The target was a NIF system FeS cluster assembly NifU C-terminal domain-containing protein from Phycisphaerae, or possibly one domain of it: MSKKQVESILEELRPAIQADGGDVHLVDITTDGVVQVRFEGECLRCPSRDMTLRSGIETTLRNRLQSITGVEEVNN

The starting design was an 88-residue minibinder: SRRRRRFIERLVERGGSPLEEAYRRLERQGLSPGFIEFLIIVLISMMEAAARRARSAEELRRLFVEAFRRVGLPEELARRAARYKLAN

Structure prediction before any mutation:
């Protein structure tokens, strides 16, 4: 499992998310392969858009990295 | 815009006219440029995974249809994209 690989994939997605008025940052990866992220930006707080962003990030990560099992938002 | 033009040019290089049409159809749905880019990146990720997994042309088409549906795009465009992928 590589934190660097997850960060690289998130960096590919960030410009699009930033152009939509938000951002995403990696917080940690659990031992079970759950990627913990923090979203920023007021438009990312819309329920349907937030769910779509999280699902799309998870899909992309799982398609590219077999050890990833999910994505969750954390509020620290 | 310059960002939009560059993004579309990369799409054409990567997946030809089906991906360019995918972008334009999402624009007609009224989505913001950033959100469209996000959805297209997700779509390409699913298409690449499908290409690795599919064991037949039929399975590839089915996986592309599912991927396109998930981002709000029609089945006929998915079939065009699969045809393009199989030819290239």
């Amino acid at each position: 499992m590589s934190k660097k690989q997850v960060e690289s994939i998130l960096e590919e997605l960030r410009p699009a998310i930033q152009a939509d008025g938000g951002d995403v940052h990696l917080v940690d990866i659990t031992t079970d392969g759950v990627v913990q992220v923090r979203f920023e930006g007021e438009c990312l707080r819309c329920p349907s858009r937030d769910m779509t962003l999280r699902s799309g990030i998870e899909t992309t990560l799982r398609n590219r990295l077999q050890s990833i099992t999910g994505v969750e938002e954390v509020n620290n | 815009s310059r960002r939009r033009r560059r993004f579309i040019e990369r799409l054409v290089e990567r997946g030809g006219s089906p991906l360019e049409e995918a972008y334009r159809r999402l624009e007609r749905q009224g989505l913001s440029p950033g959100f469209i880019e996000f959805l297209i990146i997700v779509l390409i990720s699913m298409m690449e995974a499908a290409a690795r997994r599919a064991r037949s042309a039929e399975e590839l088409r089915r996986l592309f249809v599912e991927a396109f549906r998930r981002v709000g795009l029609p089945e006929e465009l998915a079939r065009r994209a699969a045809r393009y992928k199989l030819a290239n």

The site on the target was mostly helical. Leu13, Ile17, Leu53, Gly56 and Ile57 formed a nonpolar patch, with polar residues such as Asp20, Thr59 and Asn63 around it. The binder laid its third helix across this surface, with further contacts from helices 1 and 4 and a loop. Every structure and outcome here reflects a computed view of the interface, not a laboratory measurement. Each candidate was built from the best design so far, called the reference, and compared with it.

The first candidate carried F38L/I41E/V42M, all in helix 3. Phe38 had rested in the target's nonpolar patch, Ile41 against its Leu13, and Val42 against its Gly56 and Thr59. The changes were predicted to impair binding severely, and no reliable bound arrangement emerged. Losing an aromatic ring, putting a charge beside leucine and lengthening a packed side chain could each have contributed.

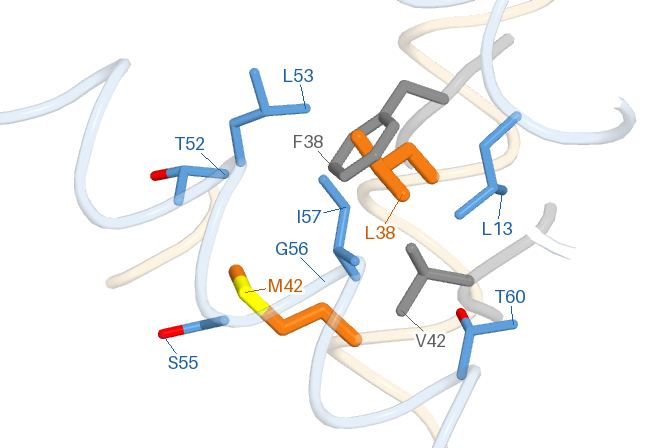
F38L and V42M near target Leu13, Leu53 and Gly56, with old side chains in gray, new ones in orange and target residues in blue. The close-ups each come from a single predicted structure, whose polar contacts are dashed; the text follows the consensus of the predictions, so the two can differ.

In E37Y/A49V, the original Glu37 had only grazed target Ala16, while Ala49 had sat against target Asn63. A large impairment of binding was predicted. The binder could not be placed with confidence, so crowding by the bulkier side chains was only a possible explanation.

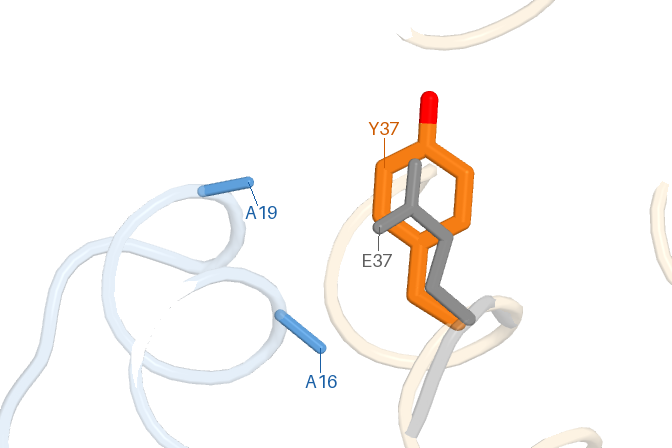
E37Y beside target Ala16 and Ala19, with the variant laid onto the earlier design's pose.

R3I/E37V again replaced Glu37, along with Arg3 of helix 1, which had hydrogen-bonded to the backbone of target Pro15. This pair was predicted to impair binding. Its placement was uncertain, but an isoleucine side chain cannot donate a hydrogen bond, which may have loosened helix 1 from the site.

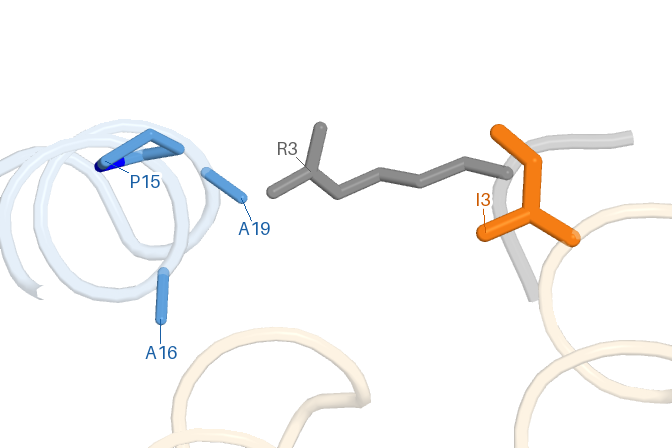
R3I near target Pro15, Ala16 and Ala19.

R3V/R70N changed Arg3, the partner of target Pro15, and Arg70 of helix 4, which had hydrogen-bonded to target Thr59. Binding was predicted to be greatly impaired, with no dependable pose. The long arginines plausibly reached the target from the flanking helices in a way that shorter residues could not.

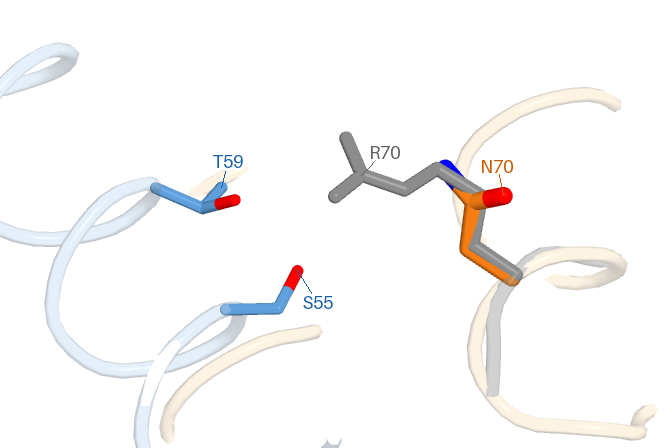
R70N near target Ser55 and Thr59, with the variant laid onto the earlier design's pose.

F38L/S45R altered Phe38, over the nonpolar patch, and Ser45, which had touched target Thr60 and hydrogen-bonded to target Asn63. The combination was predicted to impair binding. New contacts could not be assigned, though leucine may have underfilled the patch, and arginine may have fitted poorly in a serine's space.

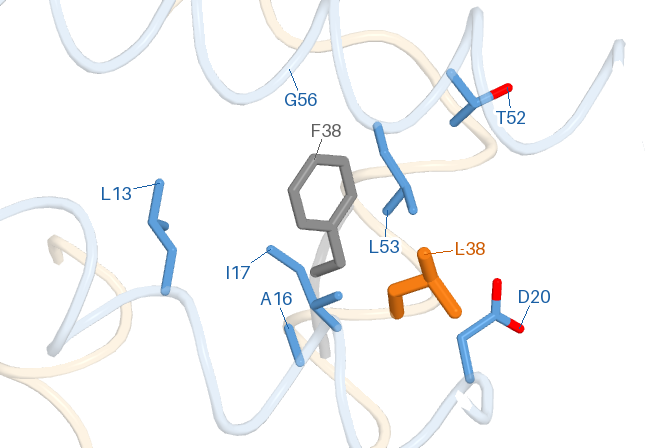
F38L among target Leu13, Ile17, Leu53 and Gly56.

Next came V42A/A49E, at helix 3 positions that had met target Gly56 and Thr59 (Val42) and target Asn63 (Ala49). It was predicted to impair binding sharply and gave no trustworthy complex. Glycine leaves a shallow hollow on a helix, which alanine may have filled less well than valine, but the added glutamate could also have been responsible.

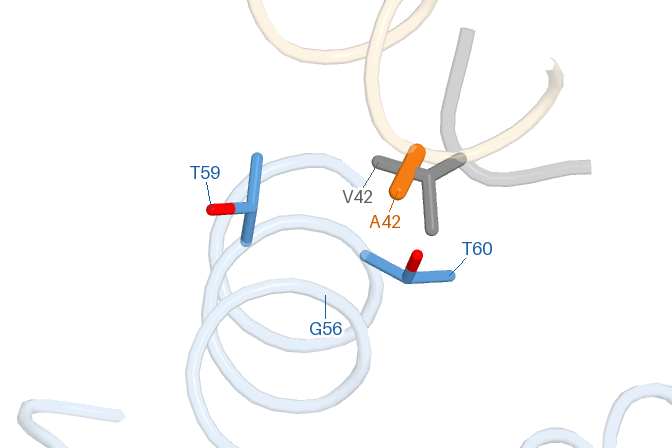
V42A opposite target Gly56, Thr59 and Thr60.

E21L/F35R was also made from the starting design. Glu21 in helix 2 had no steady target contact, whereas Phe35 in helix 3 had leaned on target Arg49, Thr52 and Leu53. The changes were predicted to improve binding, and this candidate became the reference. Arg35 formed a salt bridge with target Asp20, while Leu21 found no partner on the target. The charge pair was the likelier cause, although neither change was tested alone.

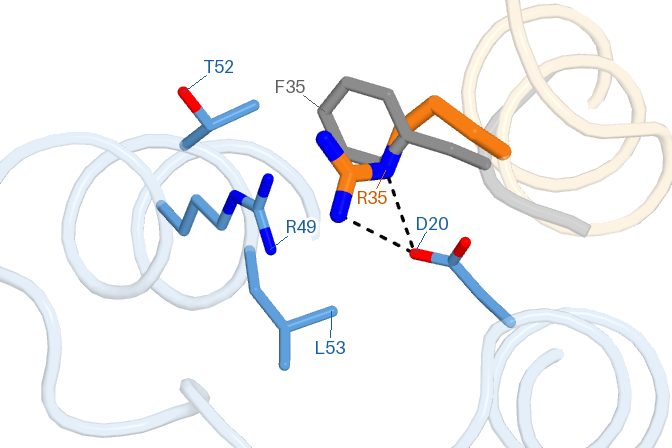
F35R with target Asp20, Arg49, Thr52 and Leu53.

I41V/S45K/M46A reworked the middle of helix 3, where Ile41 had touched target Leu13, Ser45 target Thr60 and Asn63, and Met46 target Thr59. Predicted binding was heavily impaired, and the pose was unresolved. Trimming two nonpolar side chains probably cost packing, and lysine may not have reproduced serine's close-range hydrogen bond.

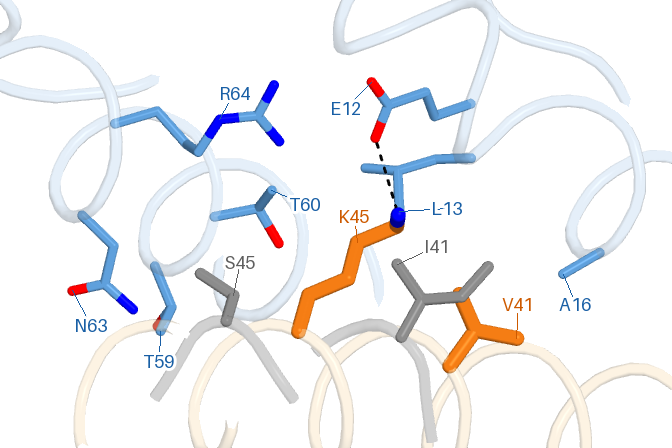
S45K and I41V near target Leu13, Thr60 and Asn63.

E37W/I41A/R70A replaced the glutamate skimming target Ala16, the isoleucine on target Leu13 and the arginine bonded to target Thr59. Together these were predicted to impair binding greatly. No convincing pose was found. The alanines presumably gave up packing and a hydrogen bond, for which a large ring at the edge did not compensate.

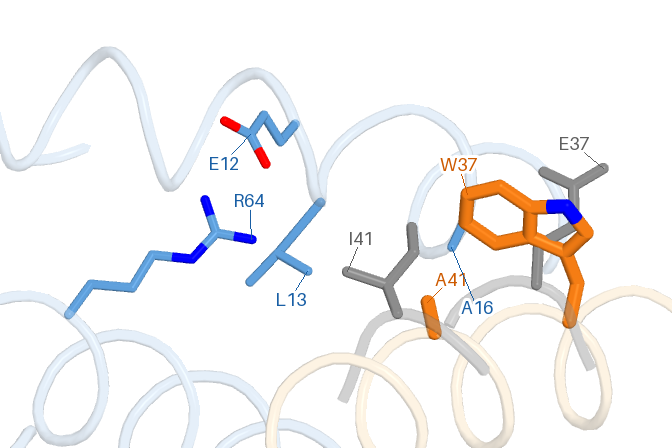
E37W and I41A near target Glu12, Leu13 and Ala16.

R5E/F64Y involved binder Arg5 in helix 1 and Phe64 in helix 4, neither in steady contact with the target. The pair was predicted to improve binding substantially and was carried forward. The new residues also stayed off the interface, yet binder Leu39, Val42 and Arg70 all gained packing against target Met51. A subtle adjustment of the binder's helices was possible, but the contacts did not reveal how either change acted.

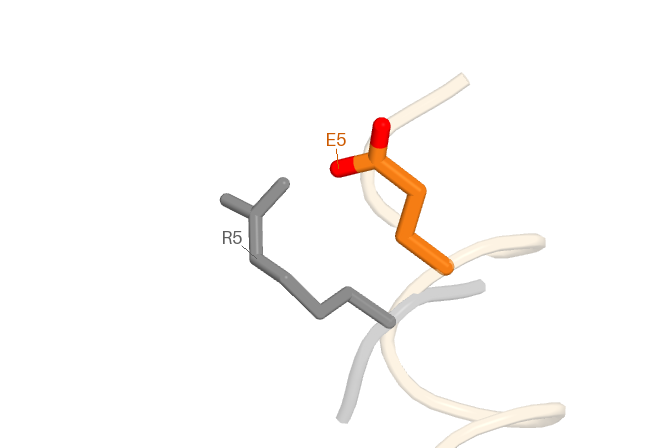
R5E, with no target residue close enough to be drawn.

In L39I/L73Q, Leu39 of helix 3 had lain against target Met51, and Leu73, in a loop, had brushed target Arg49. The prediction was impaired binding. Neither replacement held a steady target contact, and packing was also lost between Arg3 and target Ala19 and between Arg70 and target Met51. Isoleucine branches closer to the backbone than leucine and may have lacked the reach needed for this target loop.

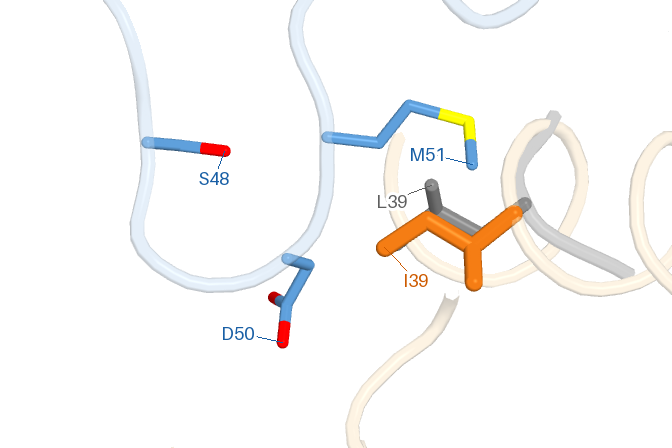
L39I near target Ser48, Asp50 and Met51.

R3V/V42H exchanged Arg3, then on target Pro15 and Ala19, and Val42, on target Met51, Gly56 and Thr59. It was predicted to impair binding severely. The binder adopted a different pose, in which Val3 had no steady contact and His42 hydrogen-bonded to target Asp20 while touching target Thr52 and Leu53. A polar ring may not have fitted over target Gly56, so the new hydrogen bond probably reflected displacement.

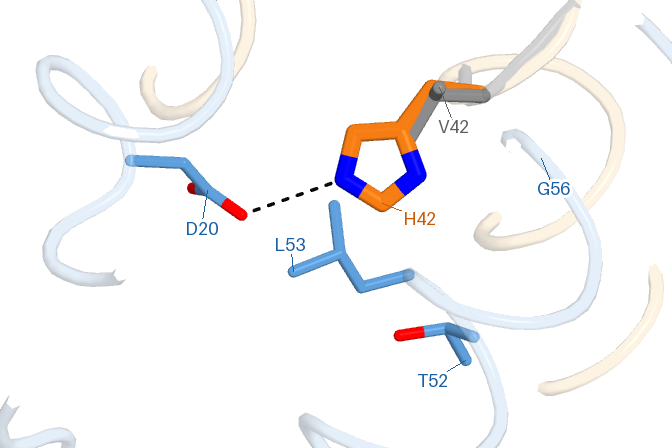
V42H with target Asp20, Thr52 and Leu53, with the old binder laid onto the new pose.

L39K/G72R/N88Q changed Leu39, on target Met51; Gly72, a loop residue just reaching target Arg49; and the terminal Asn88, which had no steady contact. This set was predicted to improve binding and became the reference. Lys39 and Arg72 both formed salt bridges with target Asp50, and Gln88 stayed clear. Elsewhere, Arg70 gained packing on target Thr59, Arg35 lost packing on target Asp20 but kept its salt bridge, and binder Arg14 approached the like-charged target Arg64. Pairing with Asp50 likely outweighed those costs, though the individual contributions were not separated.

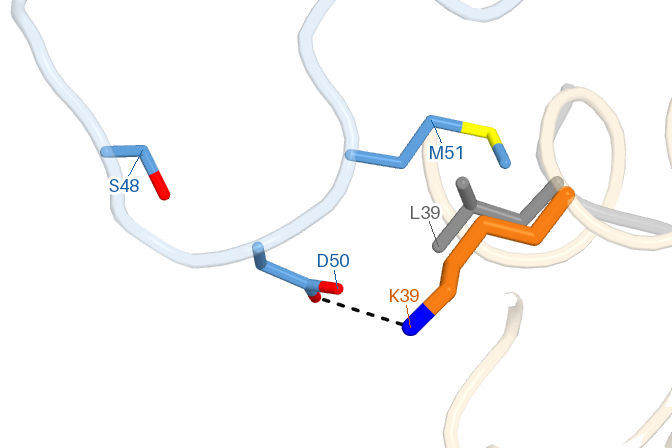
L39K beside target Ser48, Asp50 and Met51.

R35F/I41F restored phenylalanine in place of the arginine paired with target Asp20, and enlarged Ile41, the neighbor of target Leu13. Binding was predicted to be strongly impaired. Phe35 touched target Thr52 and, like binder Gly34, made a backbone hydrogen bond to target Asp20, while Phe41 spread over target Glu12, Leu13 and Thr60. However, the Arg35 salt bridge was gone, as were the links from binder Lys39, Val42 and Ser45 to target Asp50, Met51 and Asn63, respectively. The rings may have gained local contact by shifting the helix away from its other partners.

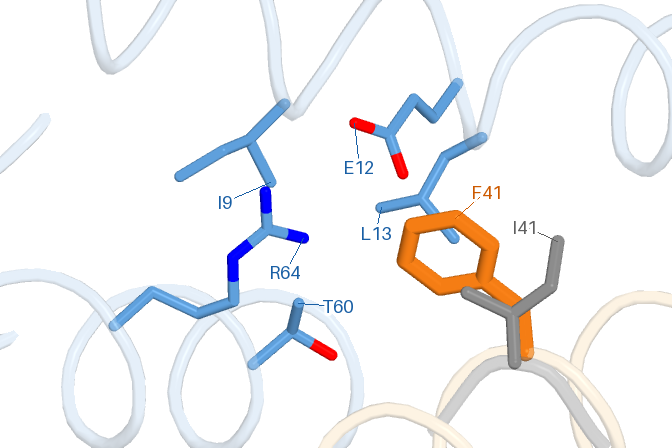
I41F among target Glu12, Leu13 and Thr60.

R35E/V42S/S45K altered the arginine bridging to target Asp20, the valine over target Gly56 and the serine bonded to target Asn63. These changes were predicted to impair binding greatly, leaving no credible pose. Glutamate would be expected to repel the aspartate, and the other two changes may have disturbed the close fit of the helices.

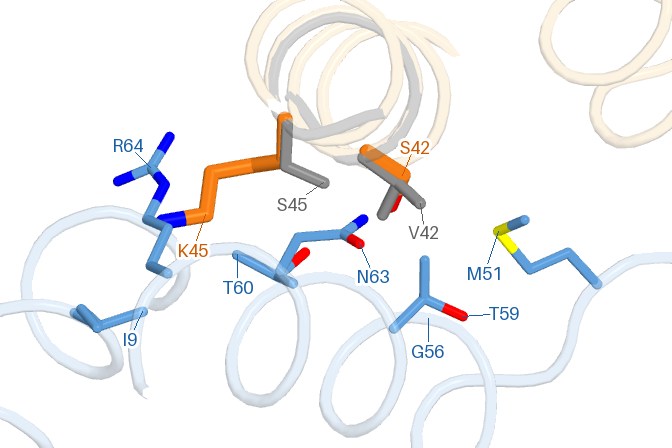
S45K and V42S near target Gly56, Thr60 and Asn63, with the variant laid onto the earlier design's pose.

F38H/K39E changed Phe38, whose patch on the target now included Met51, and Lys39, the partner of target Asp50. A severe impairment of binding was predicted, and the binder's position was uncertain. Histidine likely suited the nonpolar patch poorly, and the charge reversal probably turned an attraction into a repulsion.

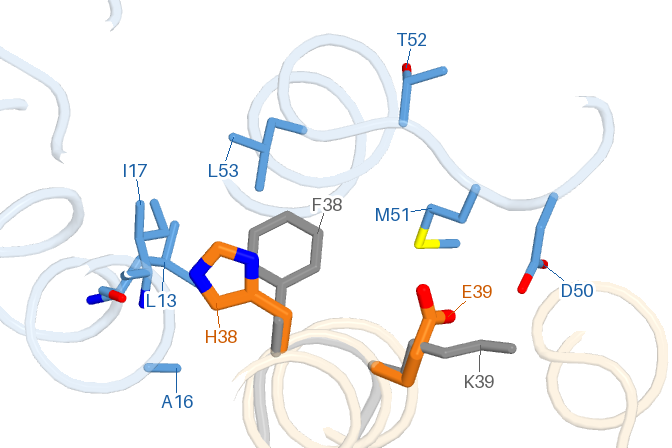
F38H and K39E near target Ile17, Asp50 and Leu53, with the variant laid onto the earlier design's pose.

In R3K/E48K, Arg3 had bonded to the backbone of target Pro15, and Glu48 of helix 3 had lightly touched target Arg64. The candidate was predicted to impair binding sharply, without a reliable pose. Lysine keeps arginine's charge but not its hydrogen-bonding geometry, and Lys48 may also have been repelled by the target's arginine.

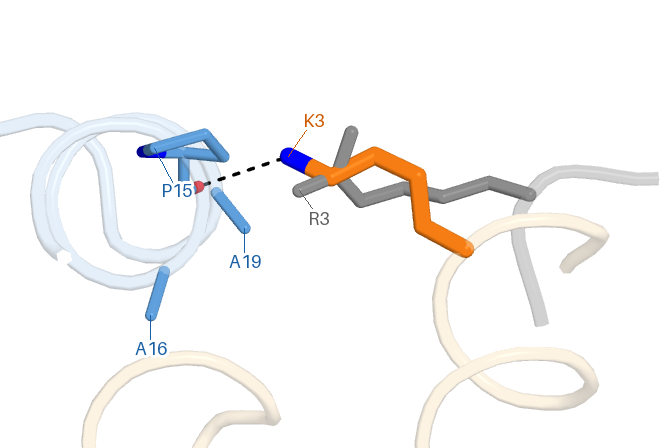
R3K beside target Pro15, Ala16 and Ala19.

R3F/F38M/S45N replaced the hydrogen-bond partners of target Pro15 and Asn63, together with the ring in the nonpolar patch. Predicted binding was greatly impaired. With no dependable structure the cause stayed open, although phenylalanine could not supply arginine's hydrogen bond, and flexible methionine may have been a poor substitute for a flat ring.

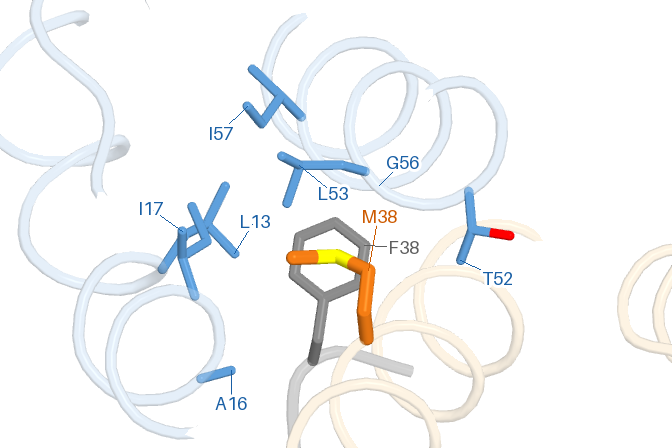
F38M among target Leu13, Ile17, Leu53 and Ile57.

F38L/R52M/R70Y changed Phe38 in the patch, Arg52, which had bonded to the backbone of target Asn63, and Arg70, on target Thr59. It was predicted to impair binding. Leu38 touched target Ala16, Ile17 and Leu53 but no longer the rest of the patch, and Met52 had no steady contact. Tyr70 lay against target Met51 and hydrogen-bonded to target Ser55 and Thr59, apparently too little to offset those losses.

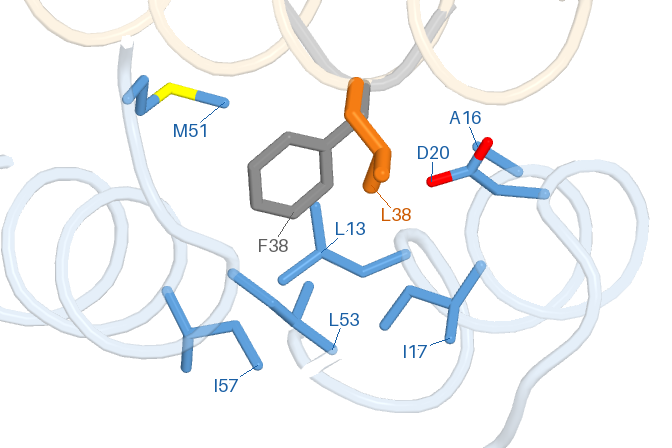
F38L with target Ala16, Ile17, Met51 and Leu53.

The best design overall was therefore the L39K/G72R/N88Q candidate, which also inherited E21L/F35R and R5E/F64Y. Together, these changes were predicted to improve binding greatly over the start, and the interface was modelled with confidence.

Its sequence was: SRRRERFIERLVERGGSPLELAYRRLERQGLSPGRIEFKIIVLISMMEAAARRARSAEELRRLYVEAFRRVRLPEELARRAARYKLAQ

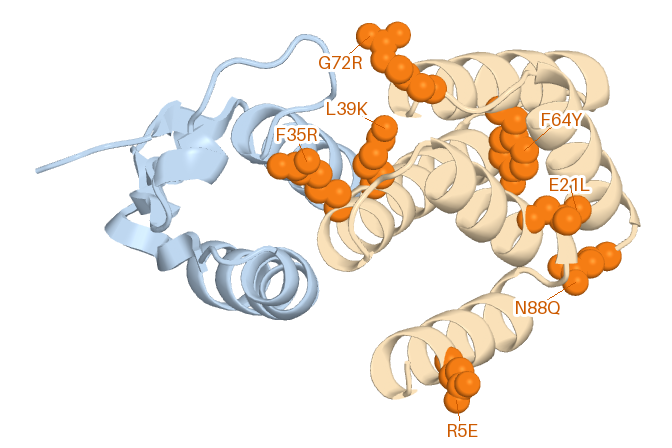
The whole final complex, with the target in pale blue, the binder in pale orange and side chains that differ from the start as orange spheres.

The predictions favored a binder helix with a closely fitted nonpolar center: aromatic Phe38 on the target's nonpolar patch, Ile41 against its Leu13, compact Val42 over its Gly56, and Met46 on its Thr59. Small Ser45 and Ala49 faced target Asn63, while binder Arg3, Arg52 and Arg70 reached out to hydrogen-bond with target Pro15, Asn63 and Thr59. Around this center, positive side chains were favored opposite the target's aspartates, with Arg35 at Asp20 and both Lys39 and Arg72 at Asp50. Positions away from the interface also mattered, as R5E/F64Y showed.

The predictions disfavored candidates that replaced Phe38 or Arg3, resized binder positions 41, 42, 45 or 49, or set acidic residues opposite those aspartates. Since the changes always came in groups, this overall pattern was better supported than any single substitution.